A tryptophan near the N terminus marked the largely helical binding site on the target, a DUF6455 domain-containing protein from Stappiaceae. Mutants of a 66-residue minibinder were each built on the running best and compared with it. All structures, and all gains or losses in binding, were computed rather than measured.

Target sequence: MNWMDRLNERAELMGRMLDTIGAMKGLPGGVQADVDMETAARRCMSCQETEKCRQWLEHHEDGADAPLKDCANAILFESWLKV

Starting binder: QVVFDGDYLLVPTKKNPDKDGVYFWILIRADPKDLSFTARKARVKVVNGKPKVIEGADNVTFILIN

A model of the two together, with the target as the first chain:
Amino acid sequence: MNWMDRLNERAELMGRMLDTIGAMKGLPGGVQADVDMETAARRCMSCQETEKCRQWLEHHEDGADAPLKDCANAILFESWLKV
Amino acid sequence: QVVFDGDYLLVPTKKNPDKDGVYFWILIRADPKDLSFTARKARVKVVNGKPKVIEGADNVTFILIN
């Protein structure tokens, strides 16, 4: 799998995660949100648990209150949920 | 469902568009030479089945790949 294929895969998983937990509504706009989004995507690129992530997403198609606990972005995404 | 056009990657969400037909998607600009990318929230409108970024992007038309 080349680098672009990995980016495609990880971006899809990240987008599904954010959609499932409803985090897109709470994202602040502007430069800081862009920096945080880059950080999140970079963590997904390094993630070794993509199959666990996929299975979790399949079991939460109706939504979830928090991200997968083992997700490298769990703390960051949780910060986007409250406000 | 991921959409790619050149160095750009749009990551769609299931969230319905607003009353003006505008979605909030994730826009990634990739540089495979440097193995680097940027990411931001983008406003997107779907025109004739093709997504168009309506903020901070030149008239870029994206096509669905894979």
């Amino acid at each position: 799998m080349n680098w672009m294929d990995r980016l495609n895969e990880r971006a899809e998983l990240m987008g599904r995660m954010l959609d499932t937990i409803g985090a897109m509504k709470g994202l602040p706009g502007g430069v800081q949100a862009d920096v945080d989004m880059e950080t999140a995507a970079r963590r997904c690129m390094s993630c070794q648990e993509t199959e666990k992530c996929r299975q979790w997403l399949e079991h939460h198609e109706d939504g979830a209150d928090a991200p997968l606990k083992d997700c490298a972005n769990a703390i960051l995404f949780e910060s986007w949920l409250k406000v | 469902q991921v959409v790619f056009d050149g160095d750009y990657l749009l990551v769609p969400t299931k969230k319905n568009p607003d009353k003006d037909g505008v979605y909030f998607w994730i826009l990634i600009r990739a540089d495979p030479k440097d193995l680097s990318f940027t990411a931001r929230k983008a406003r997107v409108k779907v025109v004739n089945g093709k997504p168009k970024v309506i903020e901070g992007a030149d008239n870029v038309t994206f096509i669905l790949i894979n």

At the start, binder A30, P32 and L35 gathered around target W3, while binder F37 lay against target W3, L7, A41, R42 and M45. Binder T13 and I26 met target M24. Every replacement below was made in the binder.

The first mutant combined K to E at position 15 with S to I at position 36, where the old residues grazed target K25 and W3, respectively. Predicted affinity was greatly reduced. No reliable bound structure emerged, so contacts could not explain the loss, and neither replacement could be singled out.

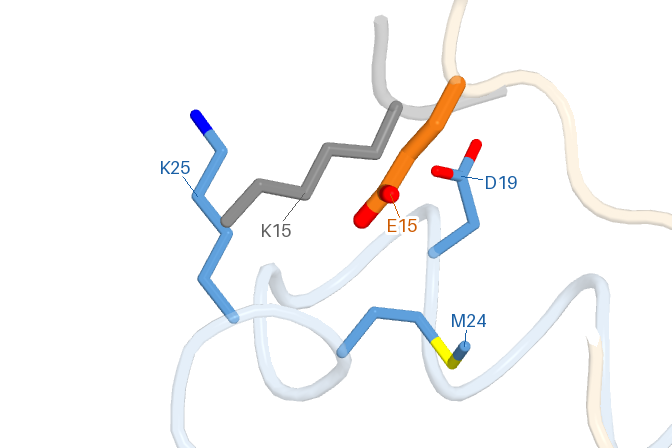
K to E at position 15 near target D19, M24 and K25, with the old side chain gray, the new one orange and target residues blue. In every panel, a dashed line is a polar contact in that particular model; a bond that most other predictions lack is treated as absent in the text.

A to W at position 39 replaced a strand alanine resting on target M37 and E38. Relative to the running best, computed binding deteriorated. The mutant could not be placed with confidence; an indole ring may have needed more room than the facing helix allowed.

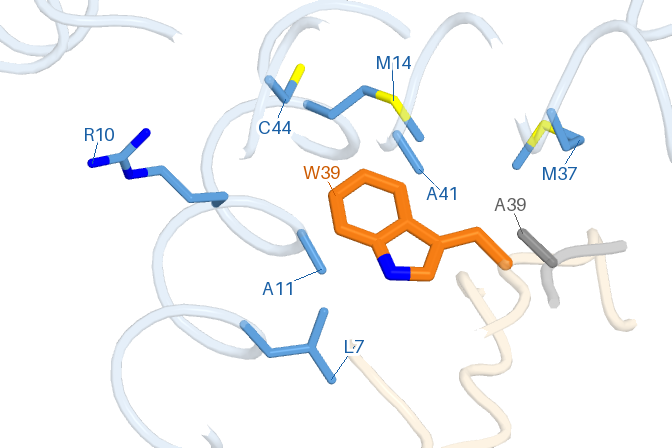
A to W at position 39, among target residues including M14, M37 and A41.

K to N at position 14 changed a loop residue that lay against target D19 and hydrogen-bonded to it through the backbone. The mutant was predicted to be far better able to bind and became the running best. N14 only brushed target D19, but binder K15 now formed a salt bridge with that aspartate. Binder T13 also reached target L18, and binder L9 reached target M4. The benefit probably came from a loop rearrangement that placed the neighbors better.

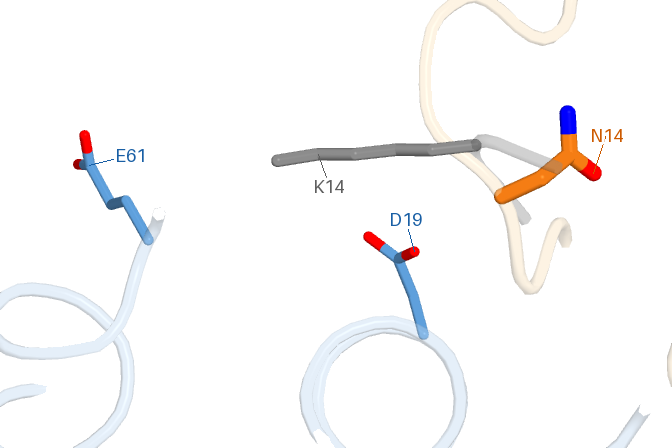
K to N at position 14, with target D19 and E61.

I to N at position 26, K to Y at position 41 and I to R at position 63 came together. I26 had touched target M14 and M37, K41 had touched target M24 and L27, and I63 had no lasting contact. Modelled affinity fell sharply, and the complex was uncertain. A polar amide between methionines was one plausible cost, though it was not tested alone.

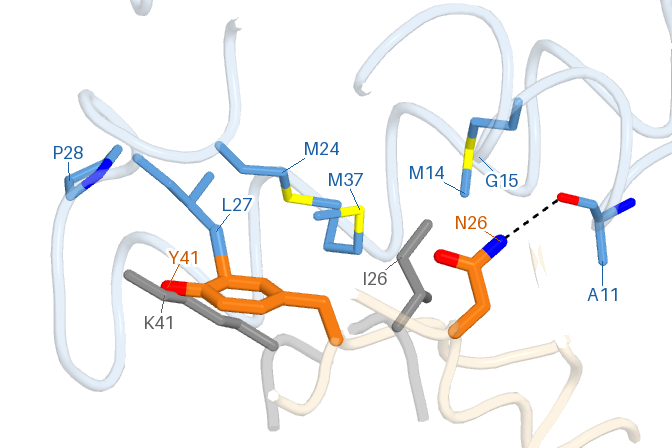
K to Y at position 41 and I to N at position 26, with target M14, M24, L27 and M37.

S to M at position 36 accompanied F to M at position 37. The serine had skimmed target W3, while the phenylalanine spanned target W3, L7, A41, R42 and M45. Predicted binding deteriorated severely. Binder M36 made no stable contact, M37 lost target W3 and L7, and binder K15 lost its salt bridge. A flexible methionine seemed a poor substitute for a ring bridging two helices, although the replacements were not separated.

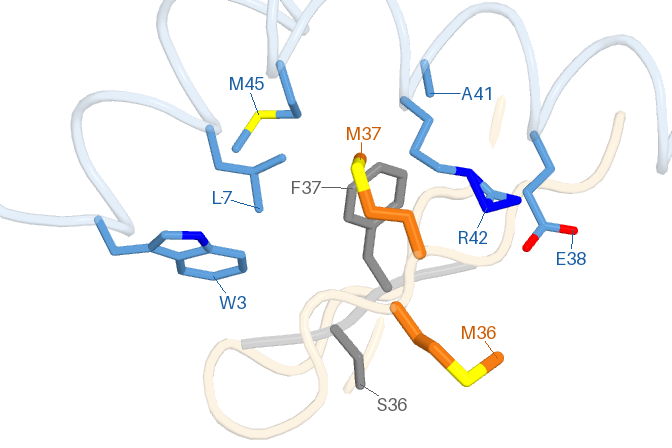
F to M at position 37 and S to M at position 36, with target W3, L7, A41, R42 and M45.

Another mutant carried W to F at position 25, S to G at position 36 and L to Q at position 64. W25 had grazed target M24, S36 had grazed target W3, and L64 had no regular partner. The binder was expected to be less able to bind. Its contacts were essentially unchanged and did not explain why, though glycine may have loosened the strand.

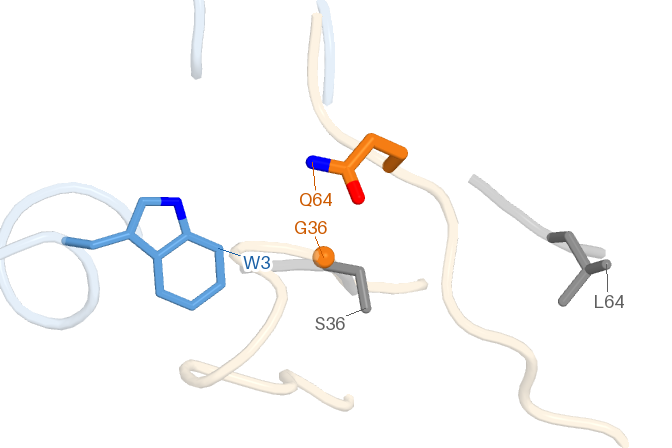
S to G at position 36 and L to Q at position 64, with target W3.

F to D at position 24 exchanged a ring that had only marginal contact with target M24. Computed affinity improved, and the replacement was carried forward. The aspartate touched that methionine just as lightly, so the contacts left the gain unexplained.

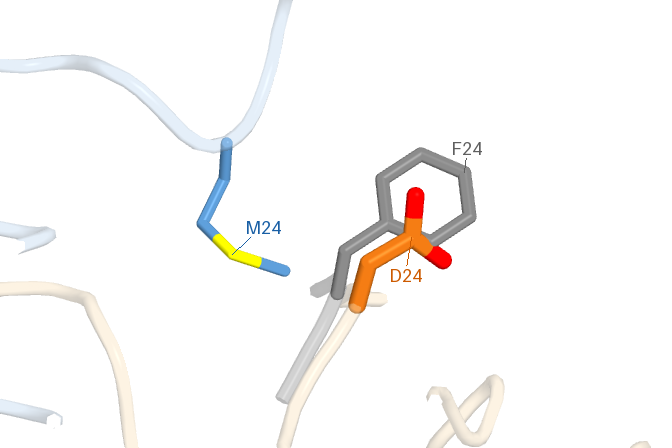
F to D at position 24, beside target M24.

L to M at position 35 altered a residue leaning on target W3. Predicted binding stayed about level with the running best, which was kept. Methionine covered the same tryptophan, apparently as well as leucine had.

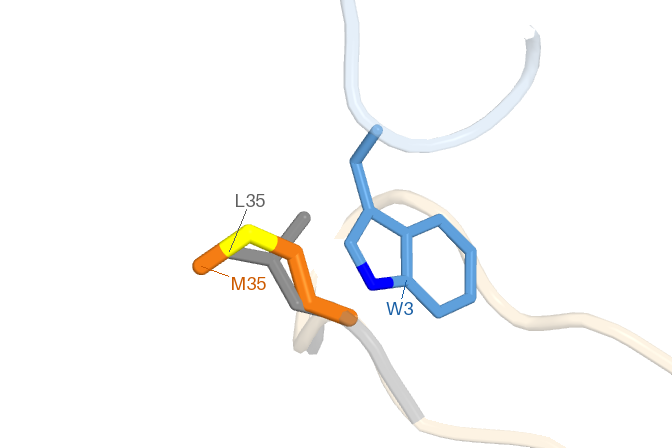
L to M at position 35, beside target W3.

L to Y at position 9 replaced a strand leucine seated against target M4, L7 and N8. The mutant was predicted to be far less able to bind. Tyrosine traded target L7 for A11. Binder I26 lost target M14, and binder K15 lost its bonds to target D19 and E61, although binder T13 gained a backbone hydrogen bond to D19. The longer ring may have shifted the binder along the helix.

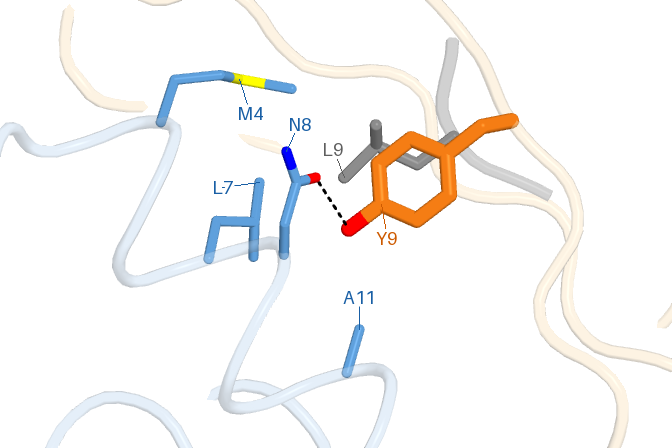
L to Y at position 9, with target M4, L7, N8 and A11.

V to E at position 11, K to L at position 15 and A to L at position 39 were combined. V11 had touched target A11, K15 had bonded to target D19 and the backbone of E61, and A39 had touched target M37. Predicted affinity dropped steeply, with no dependable binding arrangement. A charge in a nonpolar contact, a lost salt bridge or crowding could each have contributed.

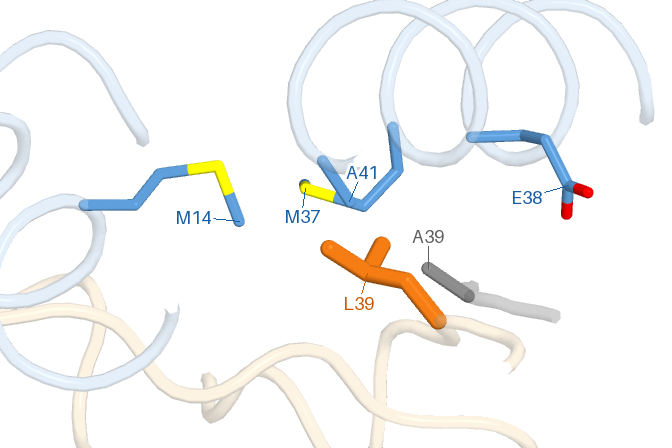
A to L at position 39, laid onto the earlier design's pose, with target M14, M37, E38 and A41.

A to N at position 39 changed only the alanine facing target M37. Computed binding deteriorated greatly, and the binder's placement was unresolved. Since the much larger tryptophan had cost less in an earlier background, polarity probably mattered here as well as size.

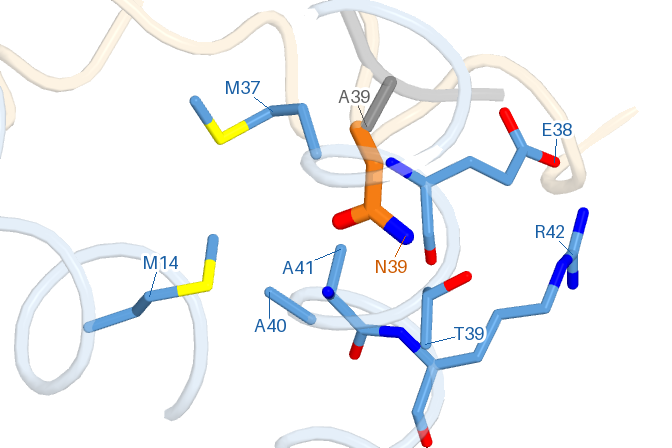
A to N at position 39, laid onto the earlier design's pose, with target M14, M37, E38 and A41.

A to I at position 30 enlarged a strand residue touching target W3 and M4. The mutant was expected to be about as able to bind and was not adopted. Isoleucine added target L7, but binder P32 lost target W3 and binder K15 lost target E61, so the changes may have cancelled out.

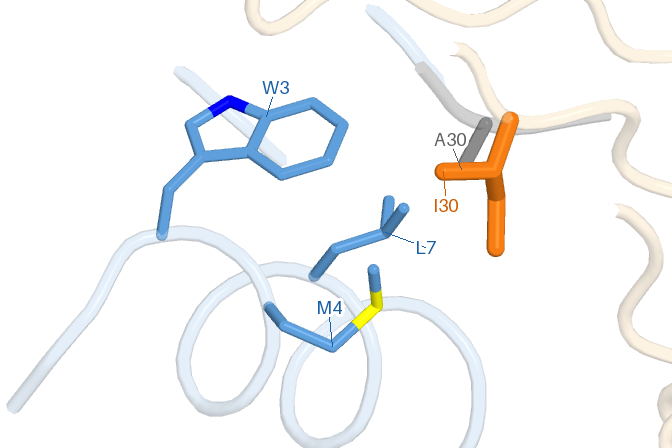
A to I at position 30, with target W3, M4 and L7.

F to R at position 4, L to E at position 35 and P to A at position 51 came next. F4 had rested on target M4 and L35 on target W3, while P51 had no persistent contact. Modelled affinity improved, and all three were carried forward. R4 and E35 kept the same partners, presumably through their nonpolar stems. Binder V2 gained target A11, and binder L9 lost target N8. No single replacement could be credited.

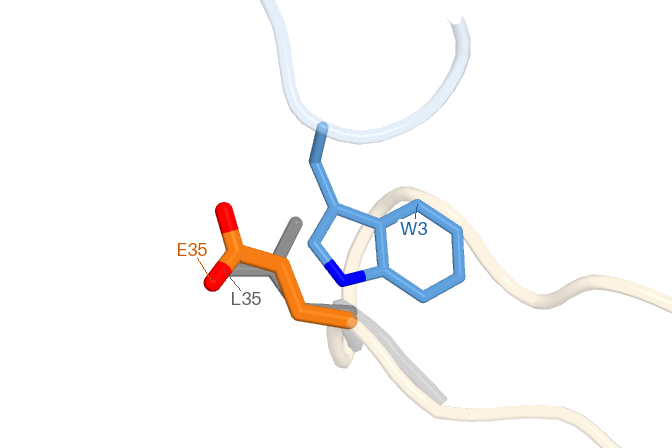
L to E at position 35, beside target W3.

E to D at position 55 and I to H at position 65 changed loop residues with no consistent target contact. Predicted binding improved, making this mutant the running best. Neither new residue engaged the target steadily, so the interface offered no explanation.

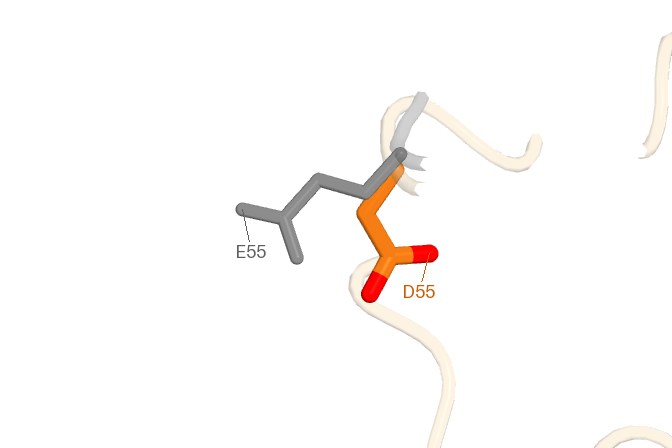
E to D at position 55, with no target residue near enough to draw.

T to W at position 13, F to V at position 37 and K to H at position 41 were tried together. T13 had touched target L18 and M24, F37 had bridged two target helices, and K41 had touched target L27. The mutant was predicted to be much less able to bind. W13 added target G15 and A23, and H41 moved to target A33 and D34. V37 kept target W3, L7 and a backbone hydrogen bond to R42, but no longer packed against A41, R42 or M45. The missing ring was again a likely, though unisolated, cause.

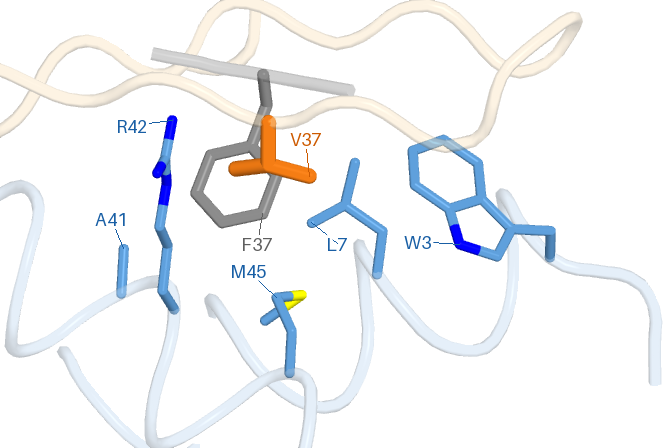
F to V at position 37, with target W3, L7, A41, R42 and M45.

P to L at position 12 was joined by A to N at position 39 and K to Y at position 41. P12 had brushed target G15, A39 had met target M37 and E38, and K41 had met target L27. Computed affinity was greatly reduced. L12 found no stable partner, N39 hydrogen-bonded to the target backbone at M37 and E38, and Y41 added target M24 and D34. Binder T13 lost target L18. Asparagine was a plausible contributor given its result alone, its new bonds perhaps failing to repay the cost of shedding water.

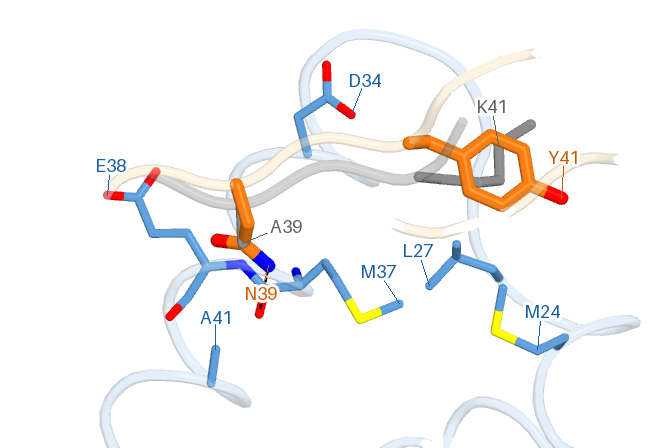
A to N at position 39 and K to Y at position 41, with target M24, L27, D34, M37 and E38.

S to D at position 36 replaced the serine that skimmed target W3. Predicted binding persisted almost unchanged, and the running best stood. Aspartate formed a salt bridge with target R42, while binder L9 lost target M4. That loss, or competition from water, may have offset the new ion pair.

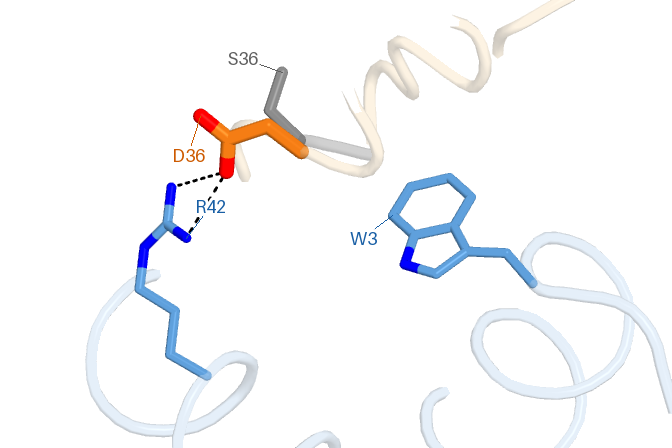
S to D at position 36, with target W3 and R42.

P to I at position 12 changed the loop proline lightly touching target G15. The mutant was expected to be less able to bind. Isoleucine made no lasting contact, and binder T13 moved from target L18 to G15. Binder I26 gained target M24 and binder T38 gained target E38. Both mutants lacking this proline lost the L18 contact, suggesting that its rigid ring held the loop in position.

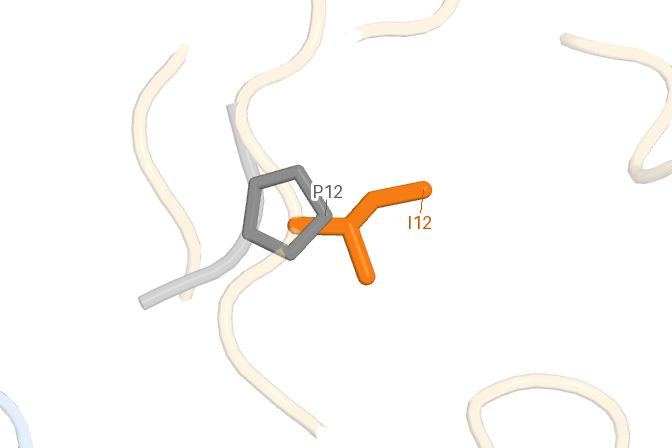
P to I at position 12, with no target residue near enough to draw.

E to W at position 35 replaced the glutamate lying against target W3. Modelled affinity was essentially unchanged, so glutamate stayed. The new ring met the same tryptophan, while binder L9 lost target M4. This position seemed to accept quite different side chains.

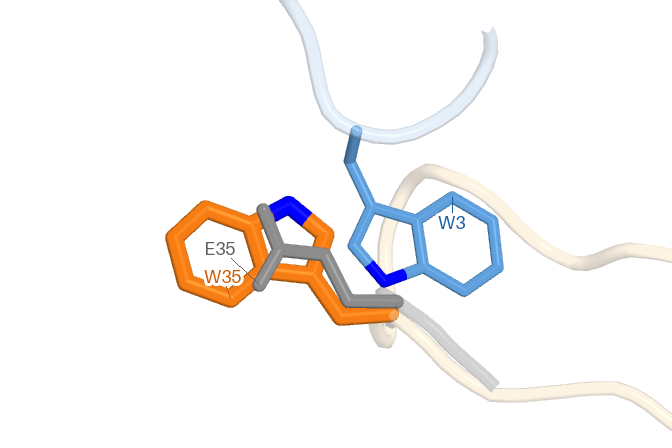
E to W at position 35, beside target W3.

The overall best design carried R4, N14, D24, E35, A51, D55 and H65, and was predicted to bind far better than the start, with a confidently modelled interface.

Its sequence: QVVRDGDYLLVPTNKNPDKDGVYDWILIRADPKDESFTARKARVKVVNGKAKVIDGADNVTFILHN

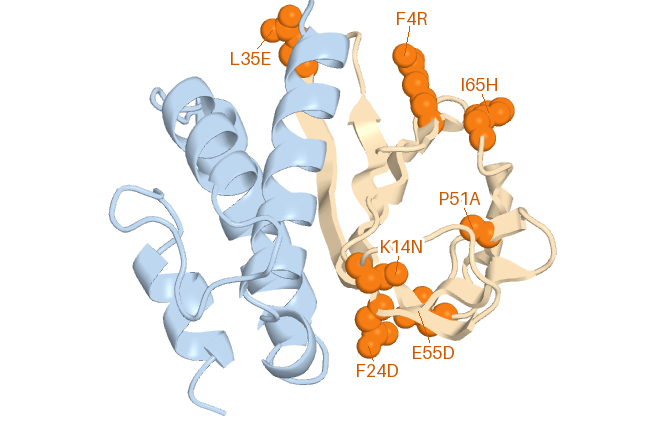
The whole final complex, with the target pale blue, the binder pale orange and the side chains that differ from the start as orange spheres.

The predictions favored a binder that fitted closely against this target's methionine-rich helices. At its center were phenylalanine at position 37, reaching from target W3 and L7 to A41, R42 and M45, and a small nonpolar alanine at position 39 against target M37. Leucine suited position 9, facing target M4 and L7. Binder V11 and I26 supplied further nonpolar contacts, though they, like F37, were changed only in combination. In the loop, the favored arrangement was proline at 12, asparagine at 14 and a lysine at 15 paired with target D19. Position 35 was permissive, and some predicted gains arose at positions with little or no target contact.

The predictions argued against bulky or polar residues at position 39, tyrosine at 9, and giving up the proline at 12 or, probably, the ring at 37. They also gave little reward for new contacts that came at the expense of existing ones.